Target, the mRNA interferase from Butyrivibrio: MVRRGEIYLADLGAGVGSEQKGERPVIIVQNNKGNKYSPTVSVVPITTKIHKSAGMPTHVLLGKIAGLDMESACMAEQVMTIDKKRLIARIGKLPENVMSRDIAKALNIQLDLKVGKKRNGKD

Starting binder: DYYELKRALLRAALDAKDFEAARRIVREVARRASRDGEEEAASRIFFEAFEVLEDEDERRFRRRRGWDDDDDD

Structure prediction before any mutation:
Amino acid sequence: MVRRGEIYLADLGAGVGSEQKGERPVIIVQNNKGNKYSPTVSVVPITTKIHKSAGMPTHVLLGKIAGLDMESACMAEQVMTIDKKRLIARIGKLPENVMSRDIAKALNIQLDLKVGKKRNGKD
Amino acid sequence: DYYELKRALLRAALDAKDFEAARRIVREVARRASRDGEEEAASRIFFEAFEVLEDEDERRFRRRRGWDDDDDD
């Protein structure tokens, strides 16, 4: 039942070093076949520390553009795969245009992906 | 009723700096709202608390790391 673009409260645990940790919202960035069949899910964590996001091409500001009431950002450089058991509850969803443009761009930068650049006009 | 009560308890816990209680309330509310399809209520309550709880996690983990113990001094 987890779907790409949904925002979940998740328990990331204590973490190690600079890993994102604690209870925080995460964005589901995994494809929906994986979301259906895998015991794990790929996520990008959200932070309220948006002053740290300036000049960070792997951060996406999620304020009113994402329909959230407060300023926040996601951190694509902190993309991780977690067990679905760490997901506590769905708390929101990002618009598809944010997912397919902004989140995808930040992930491509983080992961150095070289994907075809044709504009197909898909809906 | 339920969400307004839990919102008040959450604010009281945050004001008292009882962050363990605050996290328990957030989890309880989020689970119930997710079960009952009331995610907007959970989102509002969560985001009211998230900035404070994120700050506390950063202080906790920085202090454990020895944020000025340190390497920076």

All structures and outcomes here come from a structure prediction model, and real binding may differ.

## Mutant 1: D36E

Problem: Binder D36, in helix 2, makes no lasting contact with the target. Does lengthening it with D36E matter?

Solution: The mutant scores above the starting design and becomes the running best. E36 has no steady partner either, so contacts do not explain the gain. Glutamate may simply suit a helix better.

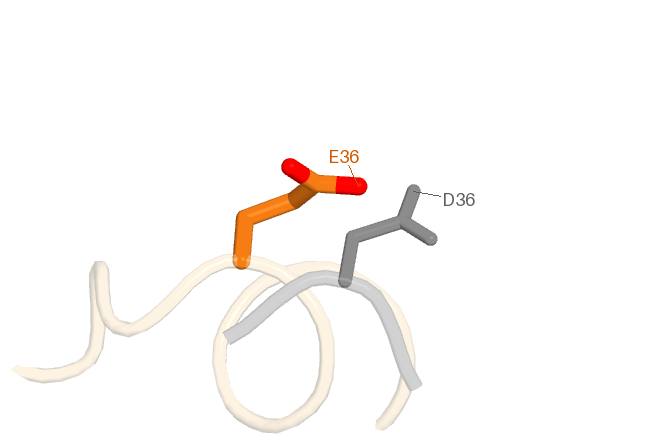
D36E has no target residue close enough to draw; close-ups show old side chains in gray, new ones in orange and target residues in blue. Each close-up shows one of several predicted models, with close polar atoms joined by dashes; only those that persist from model to model count as bonds in the text.

## Mutant 2: R27Y and A30Y

Problem: In helix 2, binder R27 forms a salt bridge with target E23 and packs against I88, while binder A30 grazes target L9 and A89 to I91. What do R27Y and A30Y bring?

Solution: The pair underperforms badly in silico and is dropped. Y27 trades the salt bridge for a hydrogen bond, and Y30 rests on target L9, A89 and I91. Binder R31 loses target I88, and binder E39 loses target R90 and I91. Lost charge or crowding could be responsible.

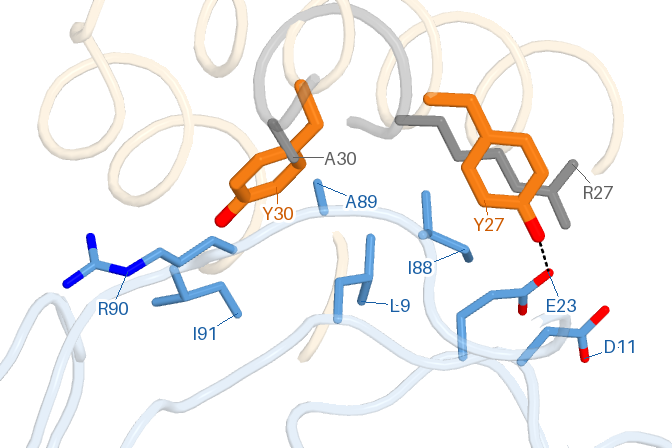
R27Y and A30Y beside target L9, E23 and I88 to I91.

## Mutant 3: R23A and F46V

Problem: Binder R23, in helix 2, only brushes target E23, while binder F46, in helix 3, lies against target L9, P25 and I91. What happens when R23A and F46V shrink both?

Solution: Expected to be a stronger binder, this mutant becomes the running best. V46 keeps target L9 and I91 but leaves P25. Binder A42 gains target I91 and binder F47 gains target I46, while binder E51 loses target T48. Less bulk may let helix 3 settle against the hydrophobic strands, though neither swap is tested alone.

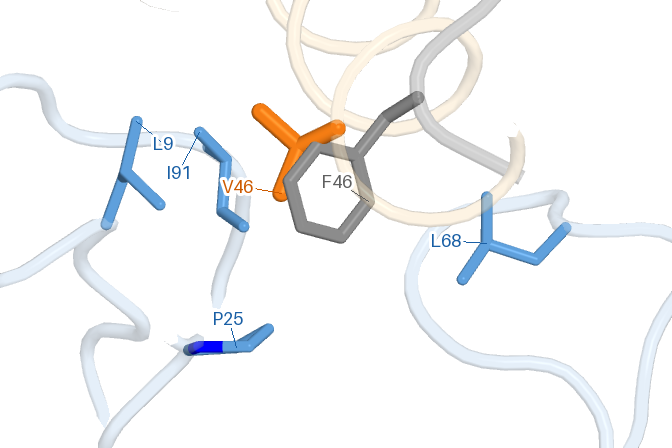
F46V among target L9, P25, L68 and I91.

## Mutant 4: F61Y

Problem: Binder F61, in helix 3, leans on target loop residue K21. Does the hydroxyl added by F61Y change anything?

Solution: The mutant scores level with the running best and is not kept. Y61 retains target K21 and adds G17, suggesting that either ring serves here.

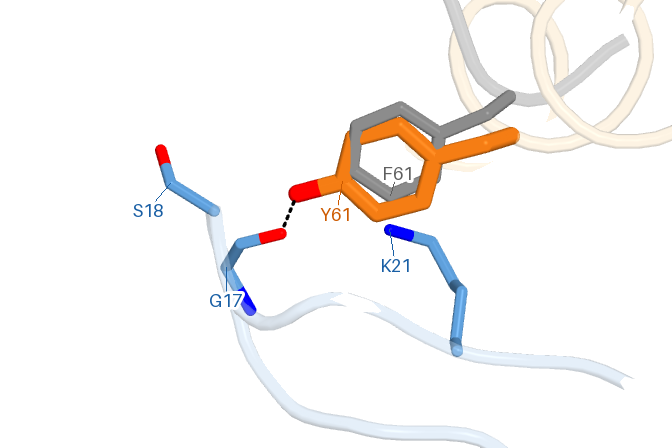
F61Y near target G17, S18 and K21.

## Mutant 5: R27W and E39N

Problem: Binder R27 pairs with target E23. Binder E39, in helix 3, touches target R90 to G92 and forms a salt bridge with R90. How do R27W and E39N fare?

Solution: By the model, this mutant is far less likely to bind, and it is discarded. It cannot be placed reliably, so its contacts are unknown. Removing both charge pairs is a plausible cause.

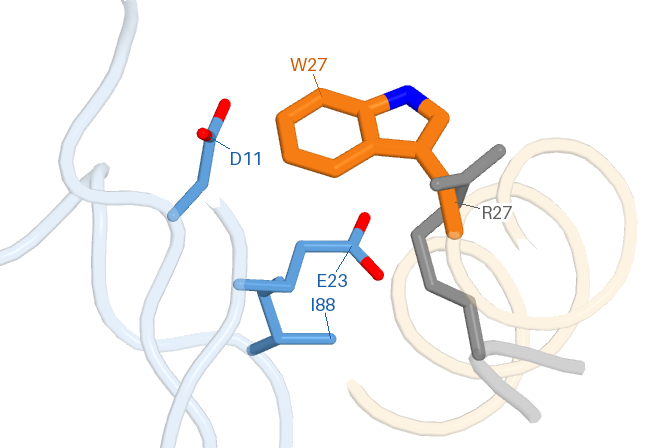
R27W with target D11, E23 and I88.

## Mutant 6: R44N and E54L

Problem: In helix 3, binder R44 skims target L68. Binder E54 forms a salt bridge with target R24, hydrogen-bonds to T47 and T48, and packs against K49. What follows from R44N and E54L?

Solution: The mutant scores far below the running best, which stays. N44 remains peripheral, and L54 hardly reaches the glutamate's partners. Leucine offers neither charge nor side-chain hydrogen bonds, making it the likelier culprit.

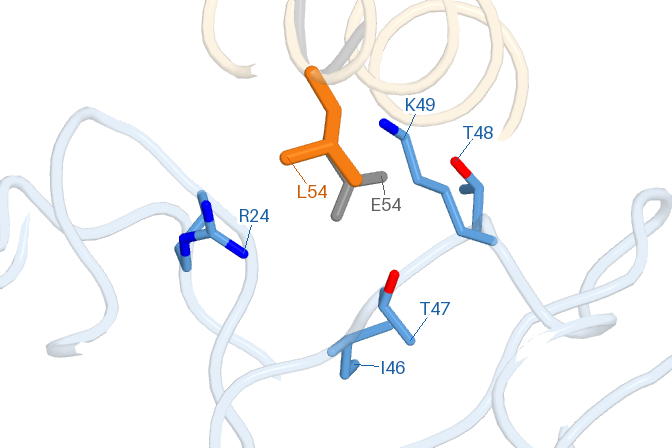
E54L facing target R24 and I46 to K49.

## Mutant 7: F50W

Problem: Binder F50, in helix 3, nestles among target R24, P25, I46, T47 and T48. What does the larger ring of F50W do?

Solution: It is expected to be a much weaker binder and is set aside. W50 loses target I46 and T47, and binder S34 loses its hydrogen bond to the target R90 backbone. Tryptophan is probably too large to seat fully.

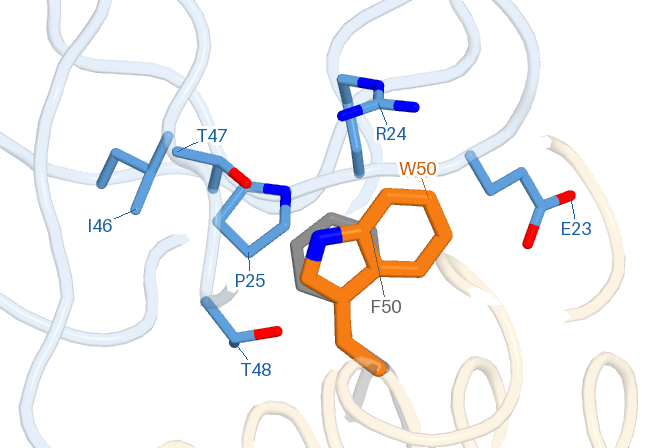
F50W among target E23 to P25 and I46 to T48.

## Mutant 8: S34D

Problem: Binder S34, in helix 2, hydrogen-bonds to the backbone of target R90. What comes of adding a negative charge with S34D?

Solution: The mutant outperforms the running best in silico and replaces it. D34 keeps the hydrogen bond, packs against target A89 and R90, and forms a salt bridge with R90. Binder E51 also regains target T48. An acid that fits snugly beside this arginine probably accounts for the gain.

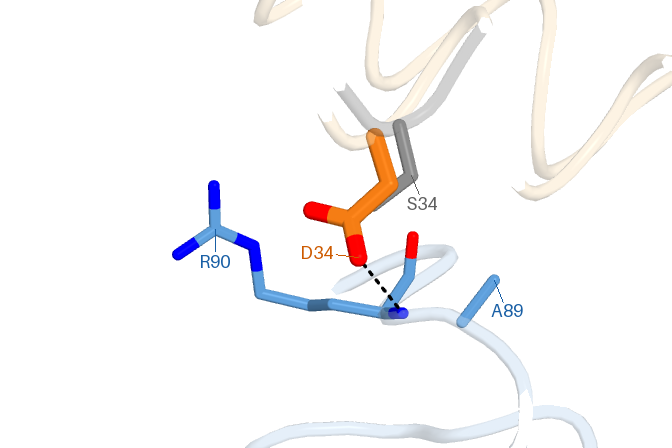
S34D beside target A89 and R90.

## Mutant 9: F47M

Problem: Binder F47, in helix 3, now rests on target P25 and L68. How does a flexible hydrophobic chain, F47M, compare?

Solution: It scores below the running best and is not kept. M47 holds both partners and adds target M70, but binder F50 loses target I46. A rigid ring may support the neighbouring packing better.

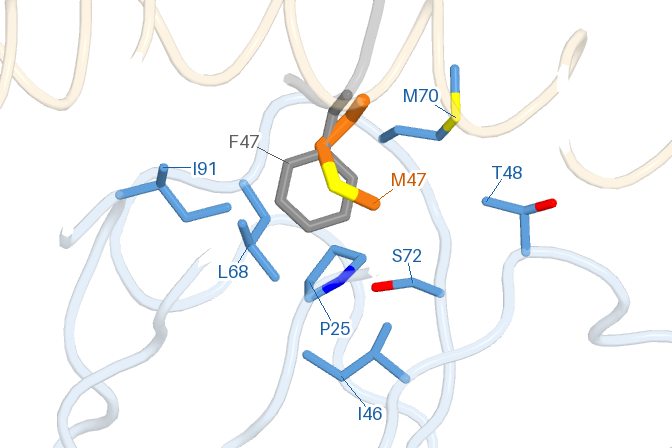
F47M near target P25, I46, L68 and M70.

## Mutant 10: R44P and D57N

Problem: In helix 3, binder R44 has no steady partner, and binder D57 grazes target G22 and E23. What is the effect of R44P and D57N?

Solution: The prediction is essentially unchanged, and the running best stays. Neither new residue holds onto the target. Proline usually strains a helix, but the model appears to tolerate it here.

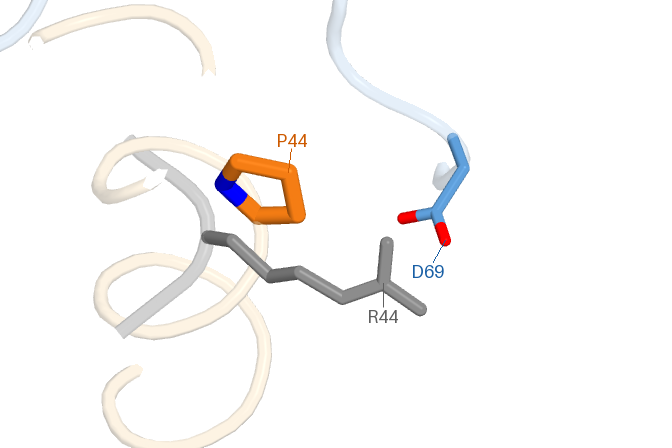
R44P near target D69.

## Mutant 11: E54P

Problem: Binder E54 ties together target R24 and T47 to K49. What does proline do at this position, with E54P alone?

Solution: The mutant falls far below the running best and is dropped. P54 makes no lasting contact, the binder shifts, and binder F50 and E51 lose target I46 and T48 respectively. The missing polar network probably matters, perhaps compounded by helix distortion.

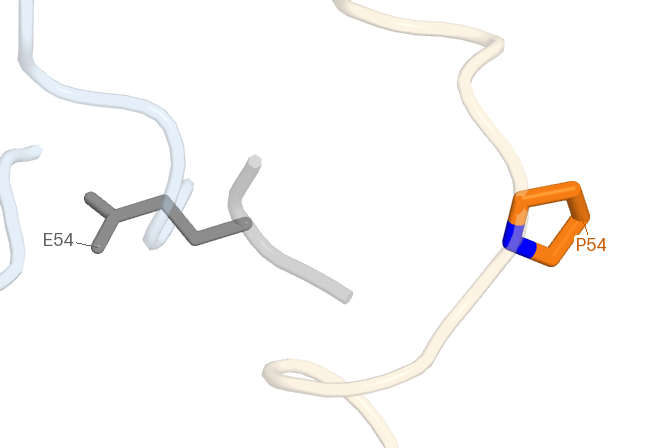
E54P with the old binder laid onto the new pose and no target residue close enough to draw.

## Mutant 12: R44P and E51K

Problem: Binder R44 is free of the target, while binder E51, in helix 3, packs against target T48 and M70. Does R44P with the charge reversal E51K make a difference?

Solution: The mutant is about as likely to bind, by the model, and is not adopted. K51 keeps target T48 but loses M70, and P44 has no steady partner. Position 51 seems not to need a negative charge.

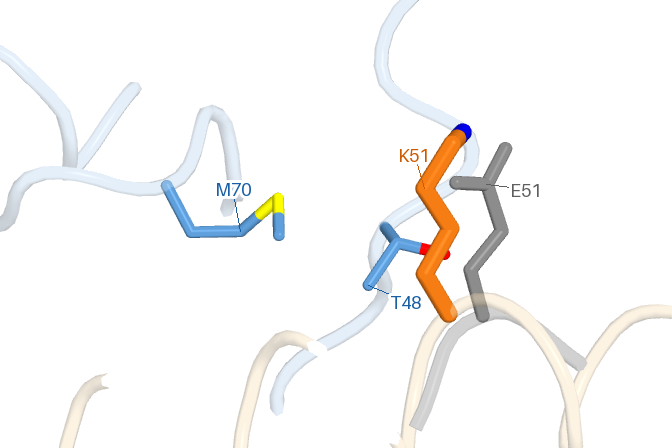
E51K beside target T48 and M70.

## Mutant 13: F47V

Problem: Binder F47 spans target P25 and L68. How does the smaller, branched side chain of F47V perform?

Solution: It underperforms by a wide margin in silico, so F47 stays. V47 touches target L68 and M70 but no longer P25. Valine is probably too short for this patch, which fits the milder loss with methionine.

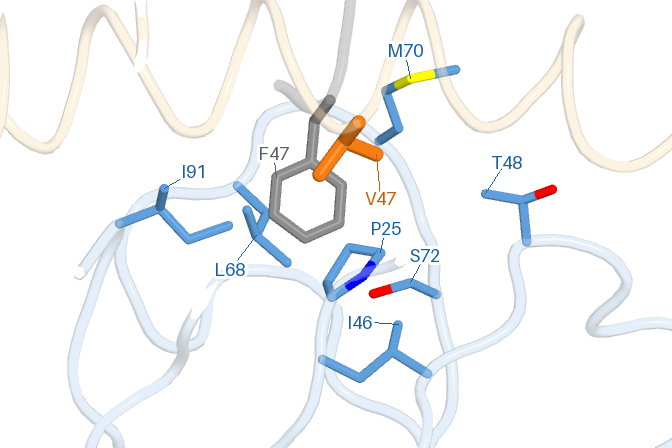
F47V near target P25, I46, L68 and M70.

## Mutant 14: E39N and E54L

Problem: Binder E39 now touches only target G92, while binder E54 keeps its bonds to target R24, T47 and T48. What do E39N and E54L do together?

Solution: A much weaker binder is expected, and neither swap is kept. N39 scarcely meets the target, and L54 merely packs against target R24. Every mutant lacking E54 has fared poorly, which points to its lost bonds, although N39 may contribute.

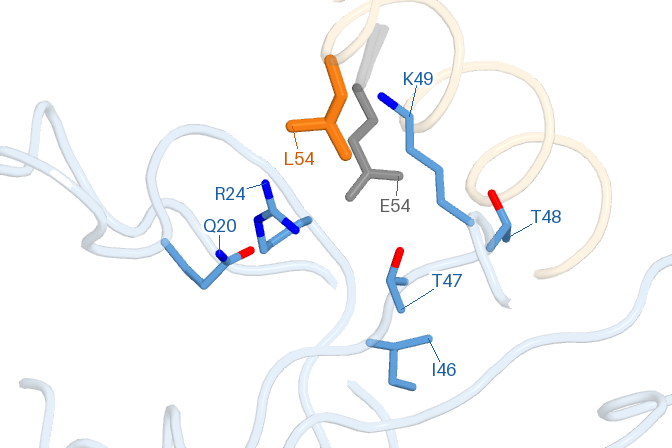
E54L near target Q20, R24 and I46 to K49.

## Mutant 15: R27E and F50L

Problem: Binder R27 pairs with target E23, and binder F50 sits between target P25 and I46 to T48. What results from R27E and F50L?

Solution: The mutant scores far below the running best and is discarded. The model finds no dependable placement for it. E27 might repel target E23, and L50 might underfill the ring's site, but their effects cannot be separated.

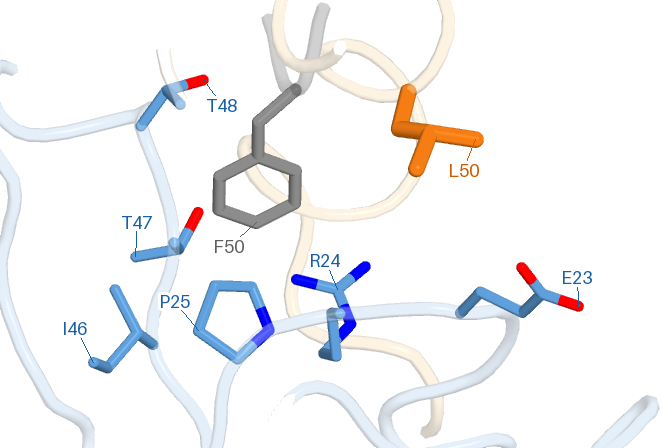
F50L laid onto the earlier design's pose, with target E23 to P25 and I46 to T48.

## Mutant 16: D15A

Problem: Binder D15, in helix 1, makes no steady target contact. Does D15A register?

Solution: The mutant is less likely to bind, by the model, so D15 stays. A15 also lacks a partner. Binder E54 loses its packing against target R24, but so did the neutral mutant 12, so contacts leave this result unexplained.

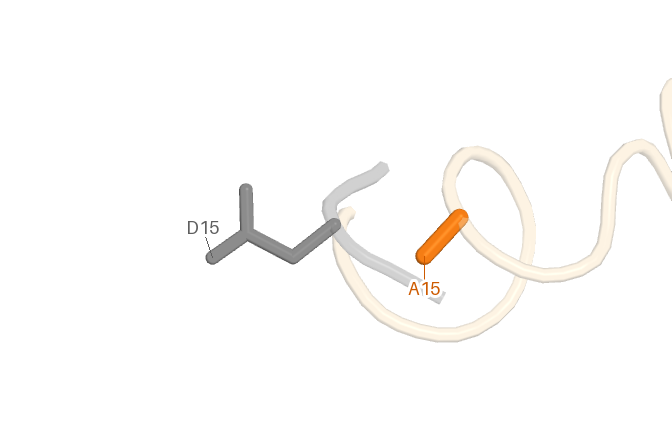
D15A, with no target residue close enough to draw.

## Mutant 17: D34E and E51I

Problem: Binder D34 packs against target A89 and bonds to R90, while binder E51 touches target T48 and M70. How do D34E and E51I compare?

Solution: They score on a par with the running best, which stays. I51 keeps both contacts. E34 keeps the packing and backbone hydrogen bond without the salt bridge, so that bridge may be dispensable, unless I51 compensates.

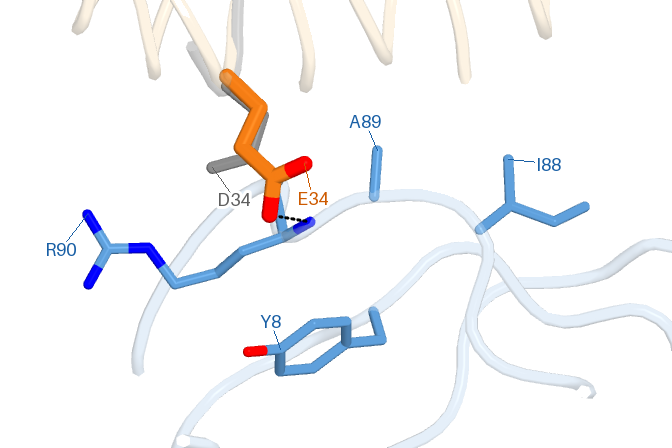
D34E near target Y8 and I88 to R90.

## What this target wants

The best design is mutant 8, which carries R23A, S34D, D36E and F46V. It scores far above the starting design, with a confidently predicted interface.

Final binder: DYYELKRALLRAALDAKDFEAAARIVREVARRADREGEEEAASRIVFEAFEVLEDEDERRFRRRRGWDDDDDD

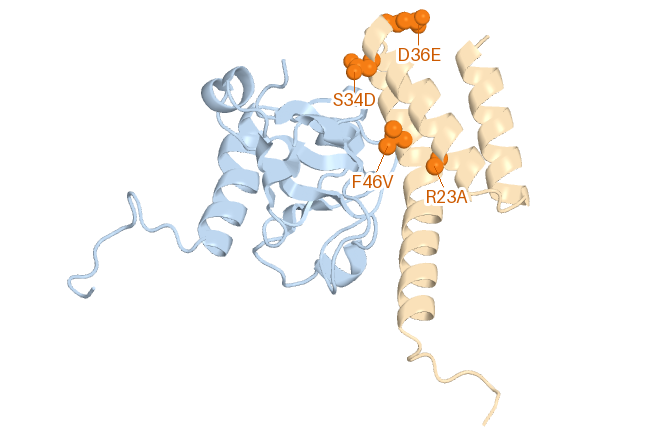
The final complex, with the target pale blue, the binder pale orange and side chains that differ from the start as orange spheres.

On binder helix 3, the predictions favor phenylalanine at 47, against target P25 and L68, and at 50, against target R24, P25 and I46 to T48. Beside these rings, they favor glutamate at 54, bonded to target R24, T47 and T48. A compact valine at 46 suits target L9 and I91, though it was tested only alongside R23A.

On helix 2, they favor an acid at 34, beside target A89 and R90. Arginine at 27, paired with target E23, looks worth keeping, although it was never changed alone.

Binder positions 44, 51 and 61 appear more forgiving, while 15 and 36 influence the prediction without steady target contact. The model disfavors methionine and especially valine at 47, tryptophan at 50, and proline or, probably, leucine at 54.